# Reading a greasy patch ringed with charge: designing a minibinder for FliW

The flagellar assembly factor FliW, here from Proteinivoraceae, poses a mixed chemical problem. The chosen site has aromatic and greasy side chains at its center and charged ones around them. A binder has to cover the first group without stranding its own charges, and meet the second with the right sign. Every structure and verdict below was computed, and none was measured in a laboratory.

Target, FliW: MELKTARFGVLEVKEEKIITFPQGIPGFEHLTKYILLEEPDTNEAFYWLQSVEDGDISLLLTRPYLFTDYKVQLDRELLEDIGIKEEGQGEVFTVVNVPDDFHKATTNLMAPIILNSETMEGKQVILTETNWPIKYPLFSGEKRAEGGR

Starting minibinder: MDEEEAEELVDRILSNPKARRTFRRMVEALYSYASPSDASDRPLSDEELDREMREMLLGMYRNDGNRGERFFRQLAGGGEVRPAELRLRLRRRR

Folding the sequences together gives this model.
């Protein structure tokens, strides 16, 4: 099918590439169907999760371990609805927020997106038992504190 | 990591052709996300990109040298960026 998108123009969407989020994504619960587009030549550092139901909705994703020692530990039953039963069956991404000053790009480590490429299903999970930040800076590391302020 | 160590690591990254190319593409993607119309009409010049790349890497590495070496190996290693580990546990509560 053809999809008109705000960011990528007109895309041809193949049914086998559609990823279903059975519960949607928080903030976009009415959108359950997406495609995953790799940003070229970034060595898989950046991807776009493009809604096929609303061409204006696209989320920038990264692989968070590029920037920190990130580990997702979840109760197994939380991922059964997307067919993940064993470690290694899921791919972990986090949403990137890019403000006007792109040096200050952040990623939401508290709410990873887990994808199962065998079942073509995904889920965004909130990590309530950890202190992972919602706005983890990708690049703008602050200098060590010099006494606060 | 002190400032001199951060600058040496940044110089190593930007002198490695694969790492430099990969990081350049990441910066261009972020720029296009932040300013879609500007990226289409006014792409960053090579000089602007080099400056942004250096500043971003210096900021990243001043806080954590282990992060810096890990990031460089991922950019330069020729392999794909590996996903974060997913670990599962048996249900602990009811």
């Amino acid at each position: 099918m053809e999809l008109k998108t705000a960011r990528f123009g007109v895309l041809e969407v193949k049914e086998e590439k559609i990823i279903t989020f059975p519960q949607g994504i928080p903030g976009f619960e009415h959108l359950t169907k997406y495609i995953l587009l790799e940003e070229p030549d970034t060595n898989e550092a950046f991807y776009w999760l493009q809604s096929v139901e609303d061409g204006d909705i696209s989320l920038l994703l990264t692989r968070p371990y590029l920037f920190t020692d990130y580990k997702v530990q979840l109760d197994r039953e939380l991922l059964e609805d997307i067919g993940i039963k064993e470690e290694g069956q899921g791919e972990v991404f986090t949403v990137v927020n890019v403000p006007d000053d792109f040096h200050k790009a952040t990623t939401n480590l508290m709410a990873p997106i887990i994808l199962n490429s065998e079942t073509m299903e995904g889920k965004q999970v909130i990590l309530t038992e950890t202190n992972w930040p919602i706005k983890y800076p990708l690049f703008s590391g602050e200098k060590r504190a010099e006494g606060g302020r | 990591m002190d400032e001199e160590e951060a600058e040496e690591l940044v110089d190593r990254i930007l002198s490695n052709p694969k790492a430099r190319r990969t990081f350049r593409r990441m910066v261009e993607a972020l720029y296009s996300y932040a300013s879609p119309s500007d990226a289409s009409d006014r792409p960053l010049s090579d000089e602007e990109l080099d400056r942004e790349m250096r500043e971003m890497l210096l900021g990243m590495y001043r806080n954590d040298g282990n992060r810096g070496e890990r990031f460089f190996r991922q950019l330069a290693g020729g392999g794909e960026v590996r996903p974060a580990e997913l670990r599962l546990r048996l249900r602990r509560r009811r």

On FliW, the greasy part includes Phe46, Trp48, Phe102 and Phe139, while Arg7, Glu39, Asp41 and Asp69 supply nearby charge. The binder covers them mainly with helices 2 and 3, and its later loops run along another stretch of FliW around Val72 and Leu74. Each design below changed several residues of the template, the best design so far.

## 1. Phe23Trp, Tyr33Lys and Leu86Phe

In helix 2, Phe23 sat on FliW's Phe139, and Tyr33 touched Arg7, Trp48, Leu60 and Val98. In a late loop, Leu86 rested on Val72, Leu74, Leu79 and Ile84. The entry for this trio listed its predicted effect on binding as null, so the template stayed. Trp23 kept Phe139, and Phe86 stayed among greasy neighbors. Lys33 sat near the like-charged Arg7, but its side chain gained a hydrogen bond to the backbone of Ser58, which may have offset the repulsion.

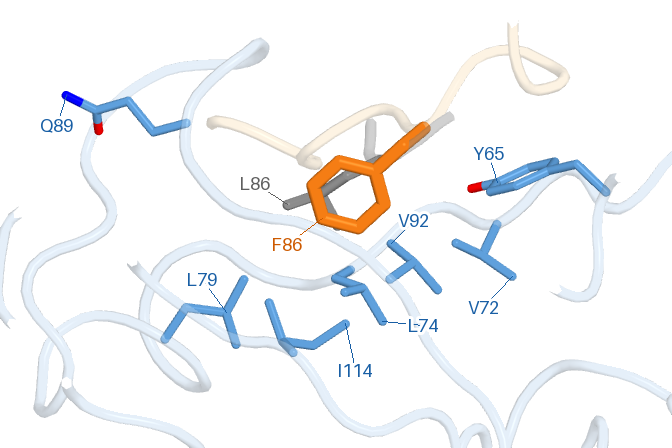
Leu86Phe, with the old side chain in gray, the new one in orange and FliW residues including Val72, Leu74 and Val92 in blue. Here and below, any dashes link polar atoms that lie close in one sampled model; only those that persist from model to model count as bonds in the text.

## 2. Leu30Met, Glu55Arg, Met56Arg and Leu86Ala

Leu30 filled a space between FliW's Phe46, Phe102 and Phe139. Met56, in helix 3, covered Phe102, His103 and Phe139, while Glu55 only grazed His103. Leu86 kept its greasy loop contacts. The predicted binding outlook was strongly negative, and the template stayed. The model could not settle on a way for this design to sit, so there are no new contacts to read. One plausible factor is the charge that Met56Arg brought to an aromatic surface, though four mutations came together.

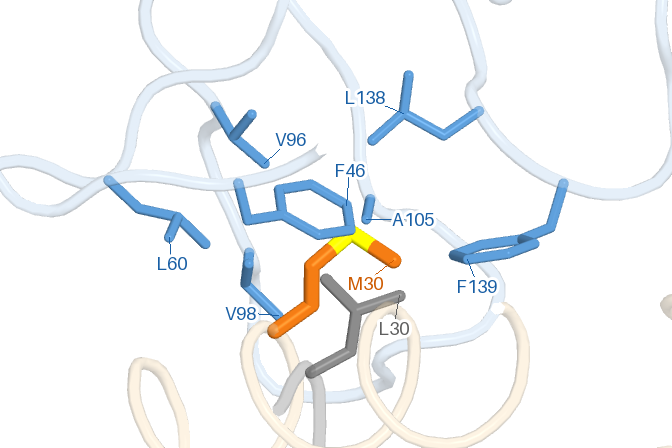
Leu30Met beside FliW's Phe46, Val98, Leu138 and Phe139.

## 3. Arg25Gln, Met26Tyr, Arg70Asn and Val81Ile

Arg25 lay against FliW's Asp41, and Met26 against Thr42, Ala45 and Phe46. Arg70 formed a salt bridge with Asp69, and Val81 touched Arg63 and Tyr65. With these mutations in place, the template was predicted to be by far the better binder of FliW, and it stayed. Again no trustworthy arrangement emerged. Tyr26 may have been too bulky for the space Met26 had filled, but the contacts cannot confirm it.

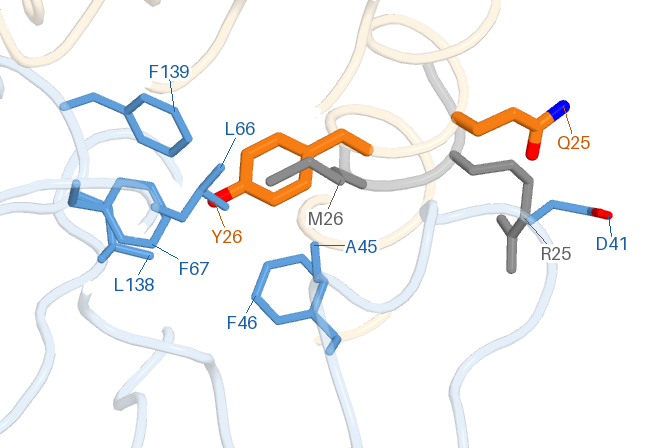
Met26Tyr and Arg25Gln near FliW's Asp41, Ala45 and Phe46.

## 4. Arg25Met, Met56Ala and Arg82Glu

Arg25 and Met56 had the contacts already described, and Arg82 merely brushed FliW's Tyr65. The entry for this set listed its predicted effect on binding as unfavorable, and the template stayed. Met25 still lay on Asp41, and Glu82 had no steady contact. Ala56 kept Phe139 but lost Phe102 and His103, probably because its side chain is so much smaller.

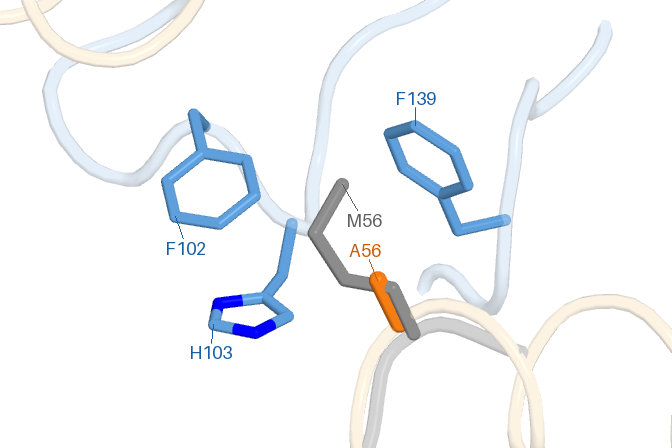
Met56Ala against FliW's Phe102, His103 and Phe139.

## 5. Thr22Ile, Phe23Ile, Met26Ala and Glu52Lys

Thr22 touched FliW's Thr42, and Phe23 and Met26 covered Phe139 and the Thr42–Phe46 stretch. Glu52 packed on Phe102 and His103 and hydrogen-bonded to His103. The predicted binding outlook was strongly negative, so the template stayed. The binder shifted. Ile22 reached Asn43 as well as Thr42, but Ile23 touched nothing steadily, Ala26 kept only Phe46, and Lys52 lost His103. Smaller side chains at 23 and 26 likely left greasy surface uncovered, though the mutations cannot be separated.

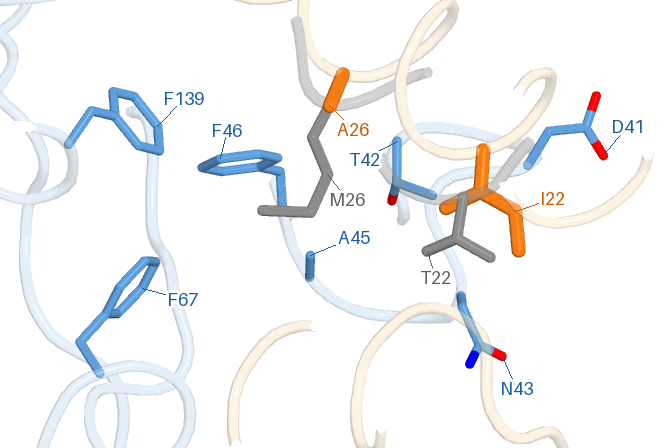
Met26Ala and Thr22Ile near FliW's Thr42, Asn43, Ala45 and Phe46.

## 6. Glu52Ser, Met56Val and Met60Phe

Glu52 and Met56 sat over FliW's Phe102 and His103 as before. Met60 packed on Phe67 and Phe139, and its backbone shared a hydrogen bond with that of Phe139. If these mutations went ahead, the template was predicted to remain the better binder of FliW, and it did stay. Ser52 kept all of Glu52's contacts. Val56 lost Phe102, as a shorter side chain might, and Phe60 kept its packing but not the backbone bond.

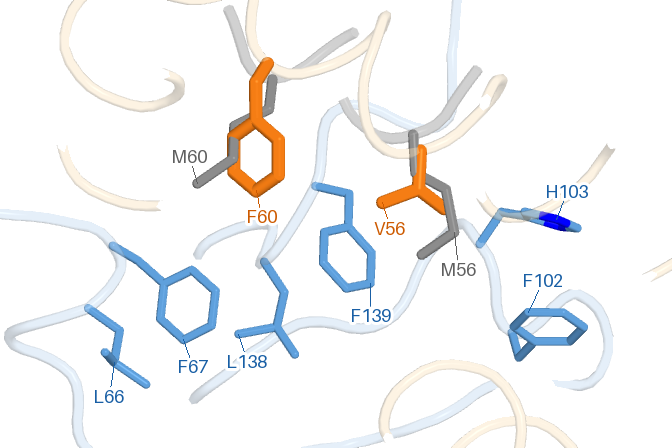
Met60Phe and Met56Val among FliW's Phe67, Phe102, His103 and Phe139.

## 7. Leu30Trp, Arg67Trp and Arg70Ala

Leu30 held its place among FliW's Phe46, Phe102 and Phe139. The side chain of Arg67 hydrogen-bonded to the backbone of Phe67 and Leu138, and Arg70 paired with Asp69. The entry for this trio listed its predicted effect on binding as strongly unfavorable, and the template stayed. Trp30 touched more residues, Val96, Val98, Ala105 and Leu138 among them, and Trp67 packed on Tyr65 and Phe67. Ala70 touched nothing steadily. Yet the binder shifted and Phe23 lost Phe139, perhaps because the added bulk pushed it aside.

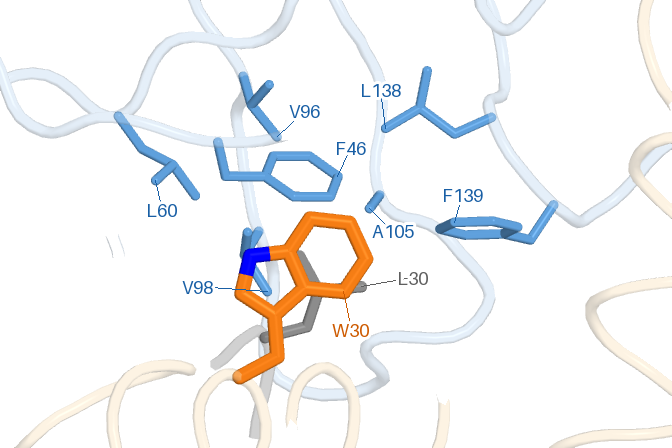
Leu30Trp among FliW's Phe46, Val96, Val98, Leu138 and Phe139.

## 8. Phe23Ile, Leu86Met and Arg91Tyr

Phe23 covered FliW's Phe139, Leu86 sat in its greasy loop contacts, and Arg91 made a salt bridge with Glu77. The predicted binding outlook was negative, and the template stayed. The binder shifted. Ile23 had no steady contact, Met86 touched only Tyr65, and Tyr91 moved to Gln73. Met56 also lost Phe102 and His103. The loss of an aromatic ring at 23 may have contributed.

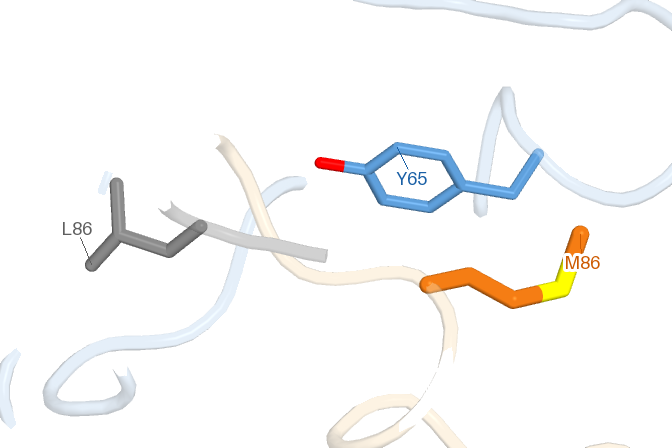
Leu86Met beside FliW's Tyr65, with the old binder laid onto the new pose.

## 9. Leu30Phe, Asn63Arg and Arg70His

Leu30 and Arg70 had their usual partners, and Asn63 grazed FliW's Gly141, Glu142 and Lys143. With these mutations made, the template was predicted to outperform the new design, and it stayed. Phe30 kept its old contacts and added four. Arg63 hydrogen-bonded to the backbone of Pro137 and Leu138, and His70 packed on Tyr65 and Leu66. However, Phe23 lost Phe139, and Met26 lost Thr42 and Ala45, so the larger ring at 30 may have crowded its neighbors.

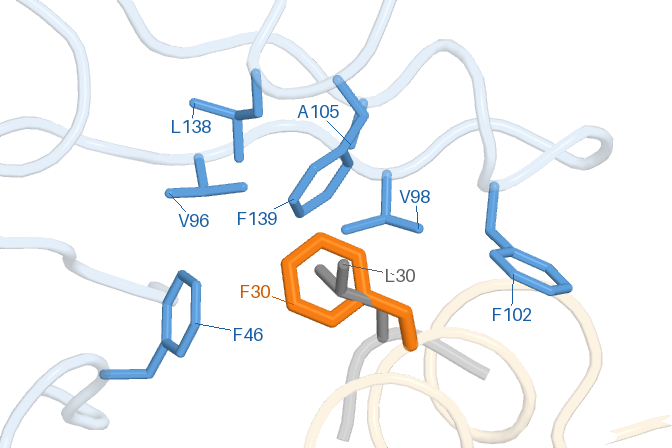
Leu30Phe among FliW's Phe46, Val96, Phe102, Leu138 and Phe139.

## 10. Phe23Asn, Arg82Lys, Ala84Pro and Arg92Lys

Phe23 packed on FliW's Phe139. Arg82 and Ala84 made only glancing contacts, and Arg92 made no steady one. The entry for this set listed its predicted effect on binding as unfavorable, and the template stayed. Pro84 now packed on Tyr65, Lys82 grazed Asn43 and Lys92 remained idle. Asn23 had no steady contact, which fits a polar side chain facing a greasy ring, and the binder shifted.

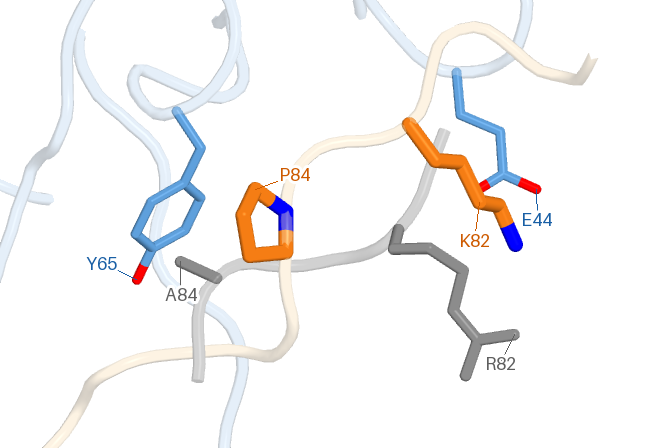
Arg82Lys and Ala84Pro near FliW's Glu44 and Tyr65, with the old binder laid onto the new pose.

## 11. Tyr33Phe, Arg91Phe and Arg92Ser

Tyr33 touched FliW's Arg7, Trp48, Leu60 and Val98, Arg91 paired with Glu77, and Arg92 was idle. The predicted binding outlook was neutral, so the template stayed. Phe33 gave up Arg7 but added Glu39 and Phe46. Phe91 exchanged Glu77 for Asp75, and Ser92 remained idle. Phe33 probably did as well as Tyr33 because it kept the aromatic ring over the greasy surface.

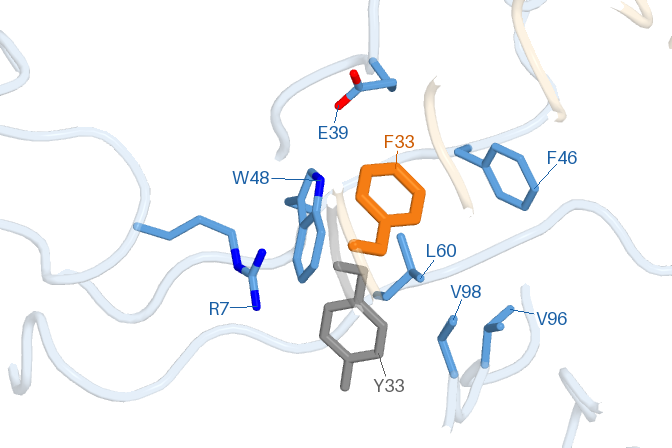
Tyr33Phe near FliW's Arg7, Glu39, Phe46, Trp48 and Val98.

## 12. Arg25Met, Leu30Ile, Ala34Thr and Glu85Val

Arg25 lay on FliW's Asp41, Leu30 sat in its greasy space and Ala34 touched Asp100. The backbone of Glu85 shared a hydrogen bond with that of Val72. If these mutations went ahead, the template was predicted to be far the better binder, and it stayed. Met25 kept Asp41, and Ile30 kept every old contact and added Val98. Thr34 exchanged Asp100 for Phe102, and Val85 lost its bond. These contacts do not explain so large a drop.

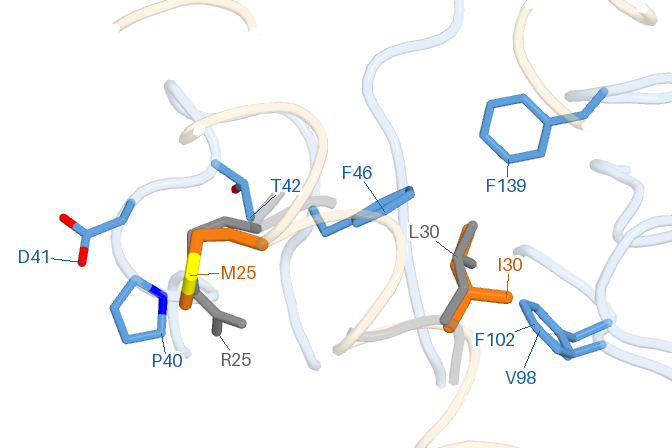
Leu30Ile and Arg25Met near FliW's Asp41, Phe46, Phe102 and Phe139.

## 13. Arg62Pro, Arg70Met and Arg91Lys

Arg62 had no steady contact, while Arg70 and Arg91 made salt bridges with FliW's Asp69 and Glu77. The entry for this trio listed its predicted effect on binding as null, and the template stayed. Pro62 grazed Glu142, and neither Met70 nor Lys91 made a steady contact. The two lost salt bridges may simply have contributed little.

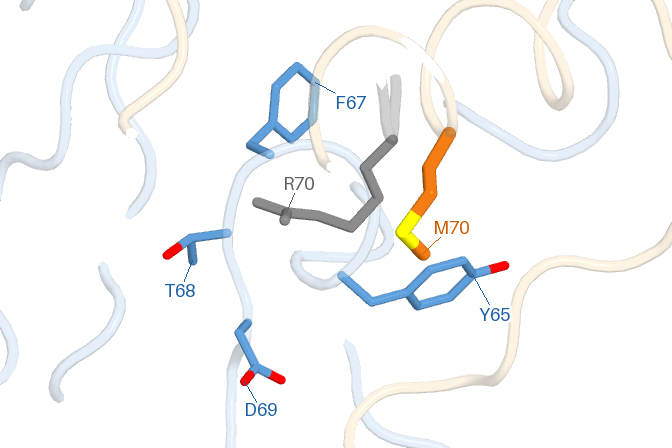
Arg70Met near FliW's Tyr65, Phe67, Thr68 and Asp69.

## 14. Ala29Asp, Arg67Gln, Glu80Asp and Glu85Gln

Ala29 packed on FliW's Glu39 and Phe46, and Arg67 hydrogen-bonded to the backbone of Phe67 and Leu138. Glu80 grazed Asn43 and Tyr65, and Glu85 held Val72 through its backbone. The predicted binding outlook was neutral, so the template stayed. Asp29 faced the like-charged Glu39, Gln67 packed on Phe67 without hydrogen bonds, and Asp80 and Gln85 did little. The contacts do not show what made up for these losses.

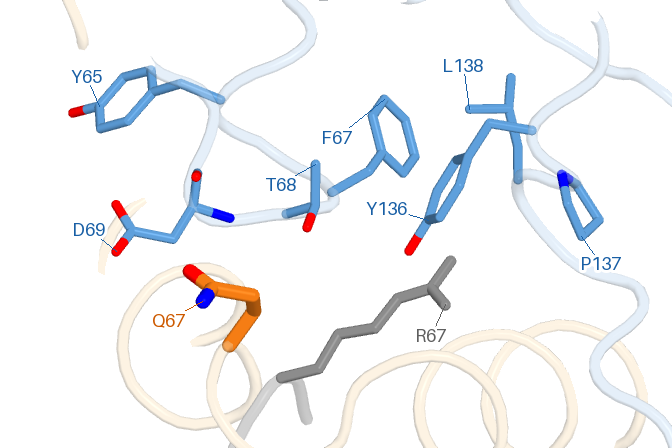
Arg67Gln near FliW's Phe67, Thr68, Pro137 and Leu138.

## 15. Ala29Val, Arg62Glu, Arg67Gln and Leu88Ala

Ala29 and Arg67 had the contacts just described, and Arg62 was idle. Leu88 packed on FliW's Arg76, Glu86 and Glu87. With these mutations made, the template was predicted to be outperformed as a binder of FliW, so all four were carried forward. Val29 kept Glu39 and Phe46, Glu62 packed on Gly141, Gln67 touched Phe67 and Thr68, and Ala88 barely met Glu87. Asn63 gained side-chain hydrogen bonds to the backbone of Pro137 and Ser140. Val29's extra greasy surface may have helped, but no single mutation can be credited.

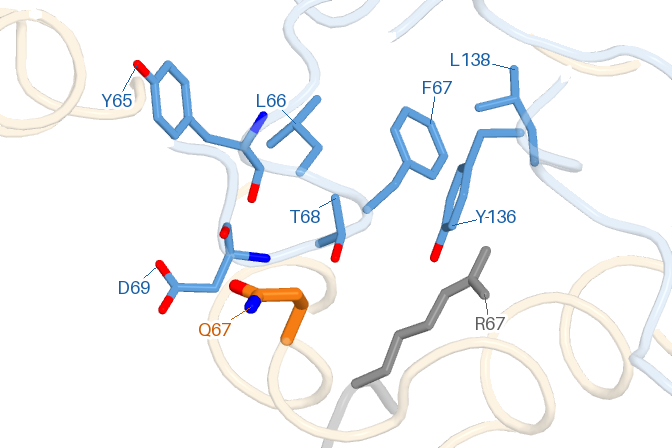
Arg67Gln near FliW's Tyr65, Phe67, Thr68 and Leu138.

## 16. Thr22Ala, Tyr33Glu and Gln74Tyr

In the new template, Thr22 touched FliW's Thr42, and Tyr33 touched Trp48, Leu60 and Val98. Gln74 packed on Leu66 and hydrogen-bonded to Asn43 through both its backbone and its side chain. The entry for this trio listed its predicted effect on binding as null, and the template stayed. Ala22 kept Thr42, Glu33 formed a salt bridge with Arg7, and Tyr74 added Tyr65 while losing one hydrogen bond. Val27 lost Phe102, so gains and losses may have balanced.

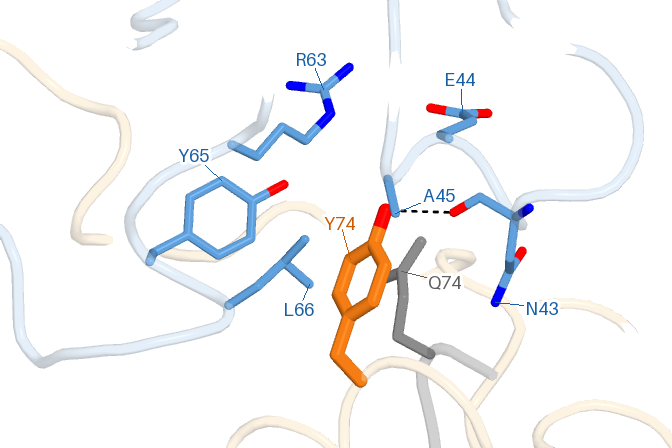
Gln74Tyr near FliW's Asn43, Tyr65 and Leu66.

## 17. Tyr33Glu, Arg70Ala and Ala84Ile

Tyr33 was as in the previous design, Arg70 now packed only on FliW's Tyr65, and Ala84 had no steady contact. The predicted binding outlook was positive, and all three mutations were carried forward. The binder shifted. Glu33 paired with Arg7 and kept Trp48 and Val98, Ala70 was idle, and Ile84 grazed Glu38 and Tyr47. Gln67 gained a hydrogen bond to the backbone of Tyr65. Opposite charges at Glu33 and Arg7 plausibly helped, but the same mutation had come out neutral in other company.

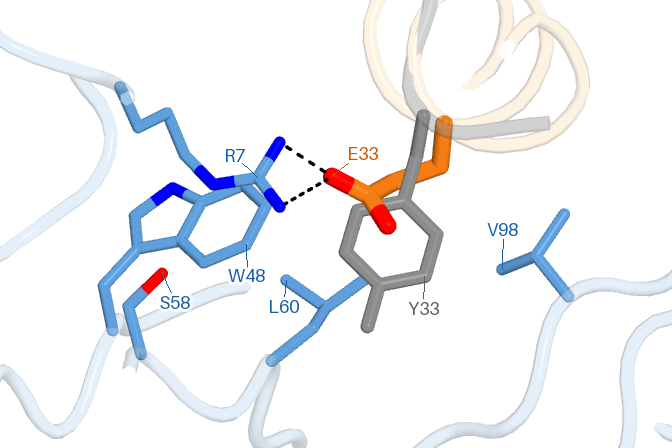
Tyr33Glu near FliW's Arg7, Trp48, Leu60 and Val98.

## 18. Glu52His, Asn63Glu and Phe71Leu

Glu52 packed on FliW's Phe102 and hydrogen-bonded to His103. The side chain of Asn63 held the backbone of Pro137, and Phe71, in helix 4, packed on Phe67. If these mutations went ahead, the template was predicted to be far the better binder, and it stayed. His52 kept its contacts, but Glu63 only grazed Lys143 and Arg144, and Leu71 lost Phe67. The binder also shifted. Losing the ring at 71 and the hydrogen bond at 63 may both have mattered.

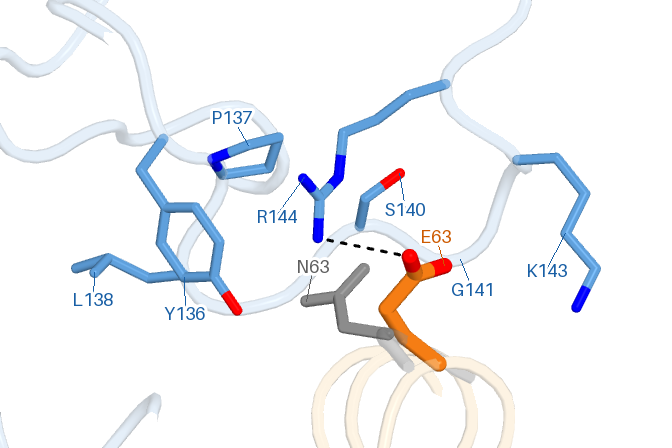
Asn63Glu near FliW's Pro137, Lys143 and Arg144.

## The final design

The overall best was design 17, predicted to bind better than the starting minibinder. It carries Ala29Val, Tyr33Glu, Arg62Glu, Arg67Gln, Arg70Ala, Ala84Ile and Leu88Ala.

Final minibinder: MDEEEAEELVDRILSNPKARRTFRRMVEVLYSEASPSDASDRPLSDEELDREMREMLLGMYENDGNQGEAFFRQLAGGGEVRPIELRARLRRRR

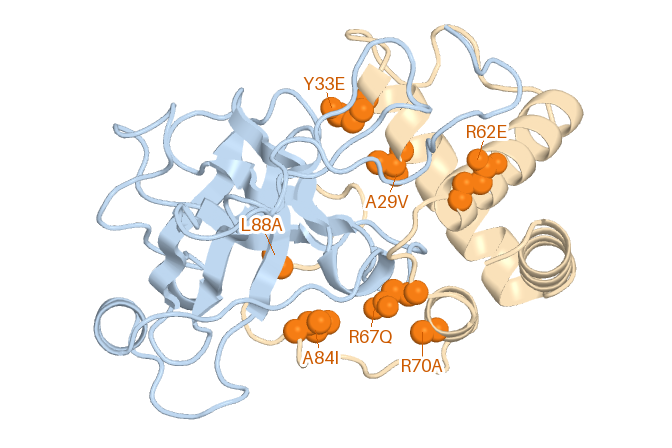
The whole final complex, with FliW in pale blue, the binder in pale orange and the side chains that differ from the start as orange spheres.

## What this target wants from a binder

The predictions favor a greasy core on helices 2 and 3. Position 23 wants an aromatic ring for FliW's Phe139: Trp was tolerated, while Ile and Asn appeared only in weaker designs. Leu30, Met26 and Met56 are best left alone, since every replacement tried there, larger or smaller, came in a design predicted to be worse. Met60 and Phe71 also belong to this greasy surface, though each was tested only once, in company.

Around the core, polarity matters more. Position 33 is forgiving, accepting Lys, Phe and Glu, and Glu has the clearest logic because it can pair with Arg7. Glu52 and Asn63 look worth keeping for their hydrogen bonds, and Gln serves well at 67. Arg70 seems dispensable, since both Met and Ala appeared there without a predicted loss.

The predictions advise against placing charge over the aromatic patch, shrinking the side chains that cover it, or adding bulk at position 30. Because mutations always came in groups, these are leanings, and single changes would test them best.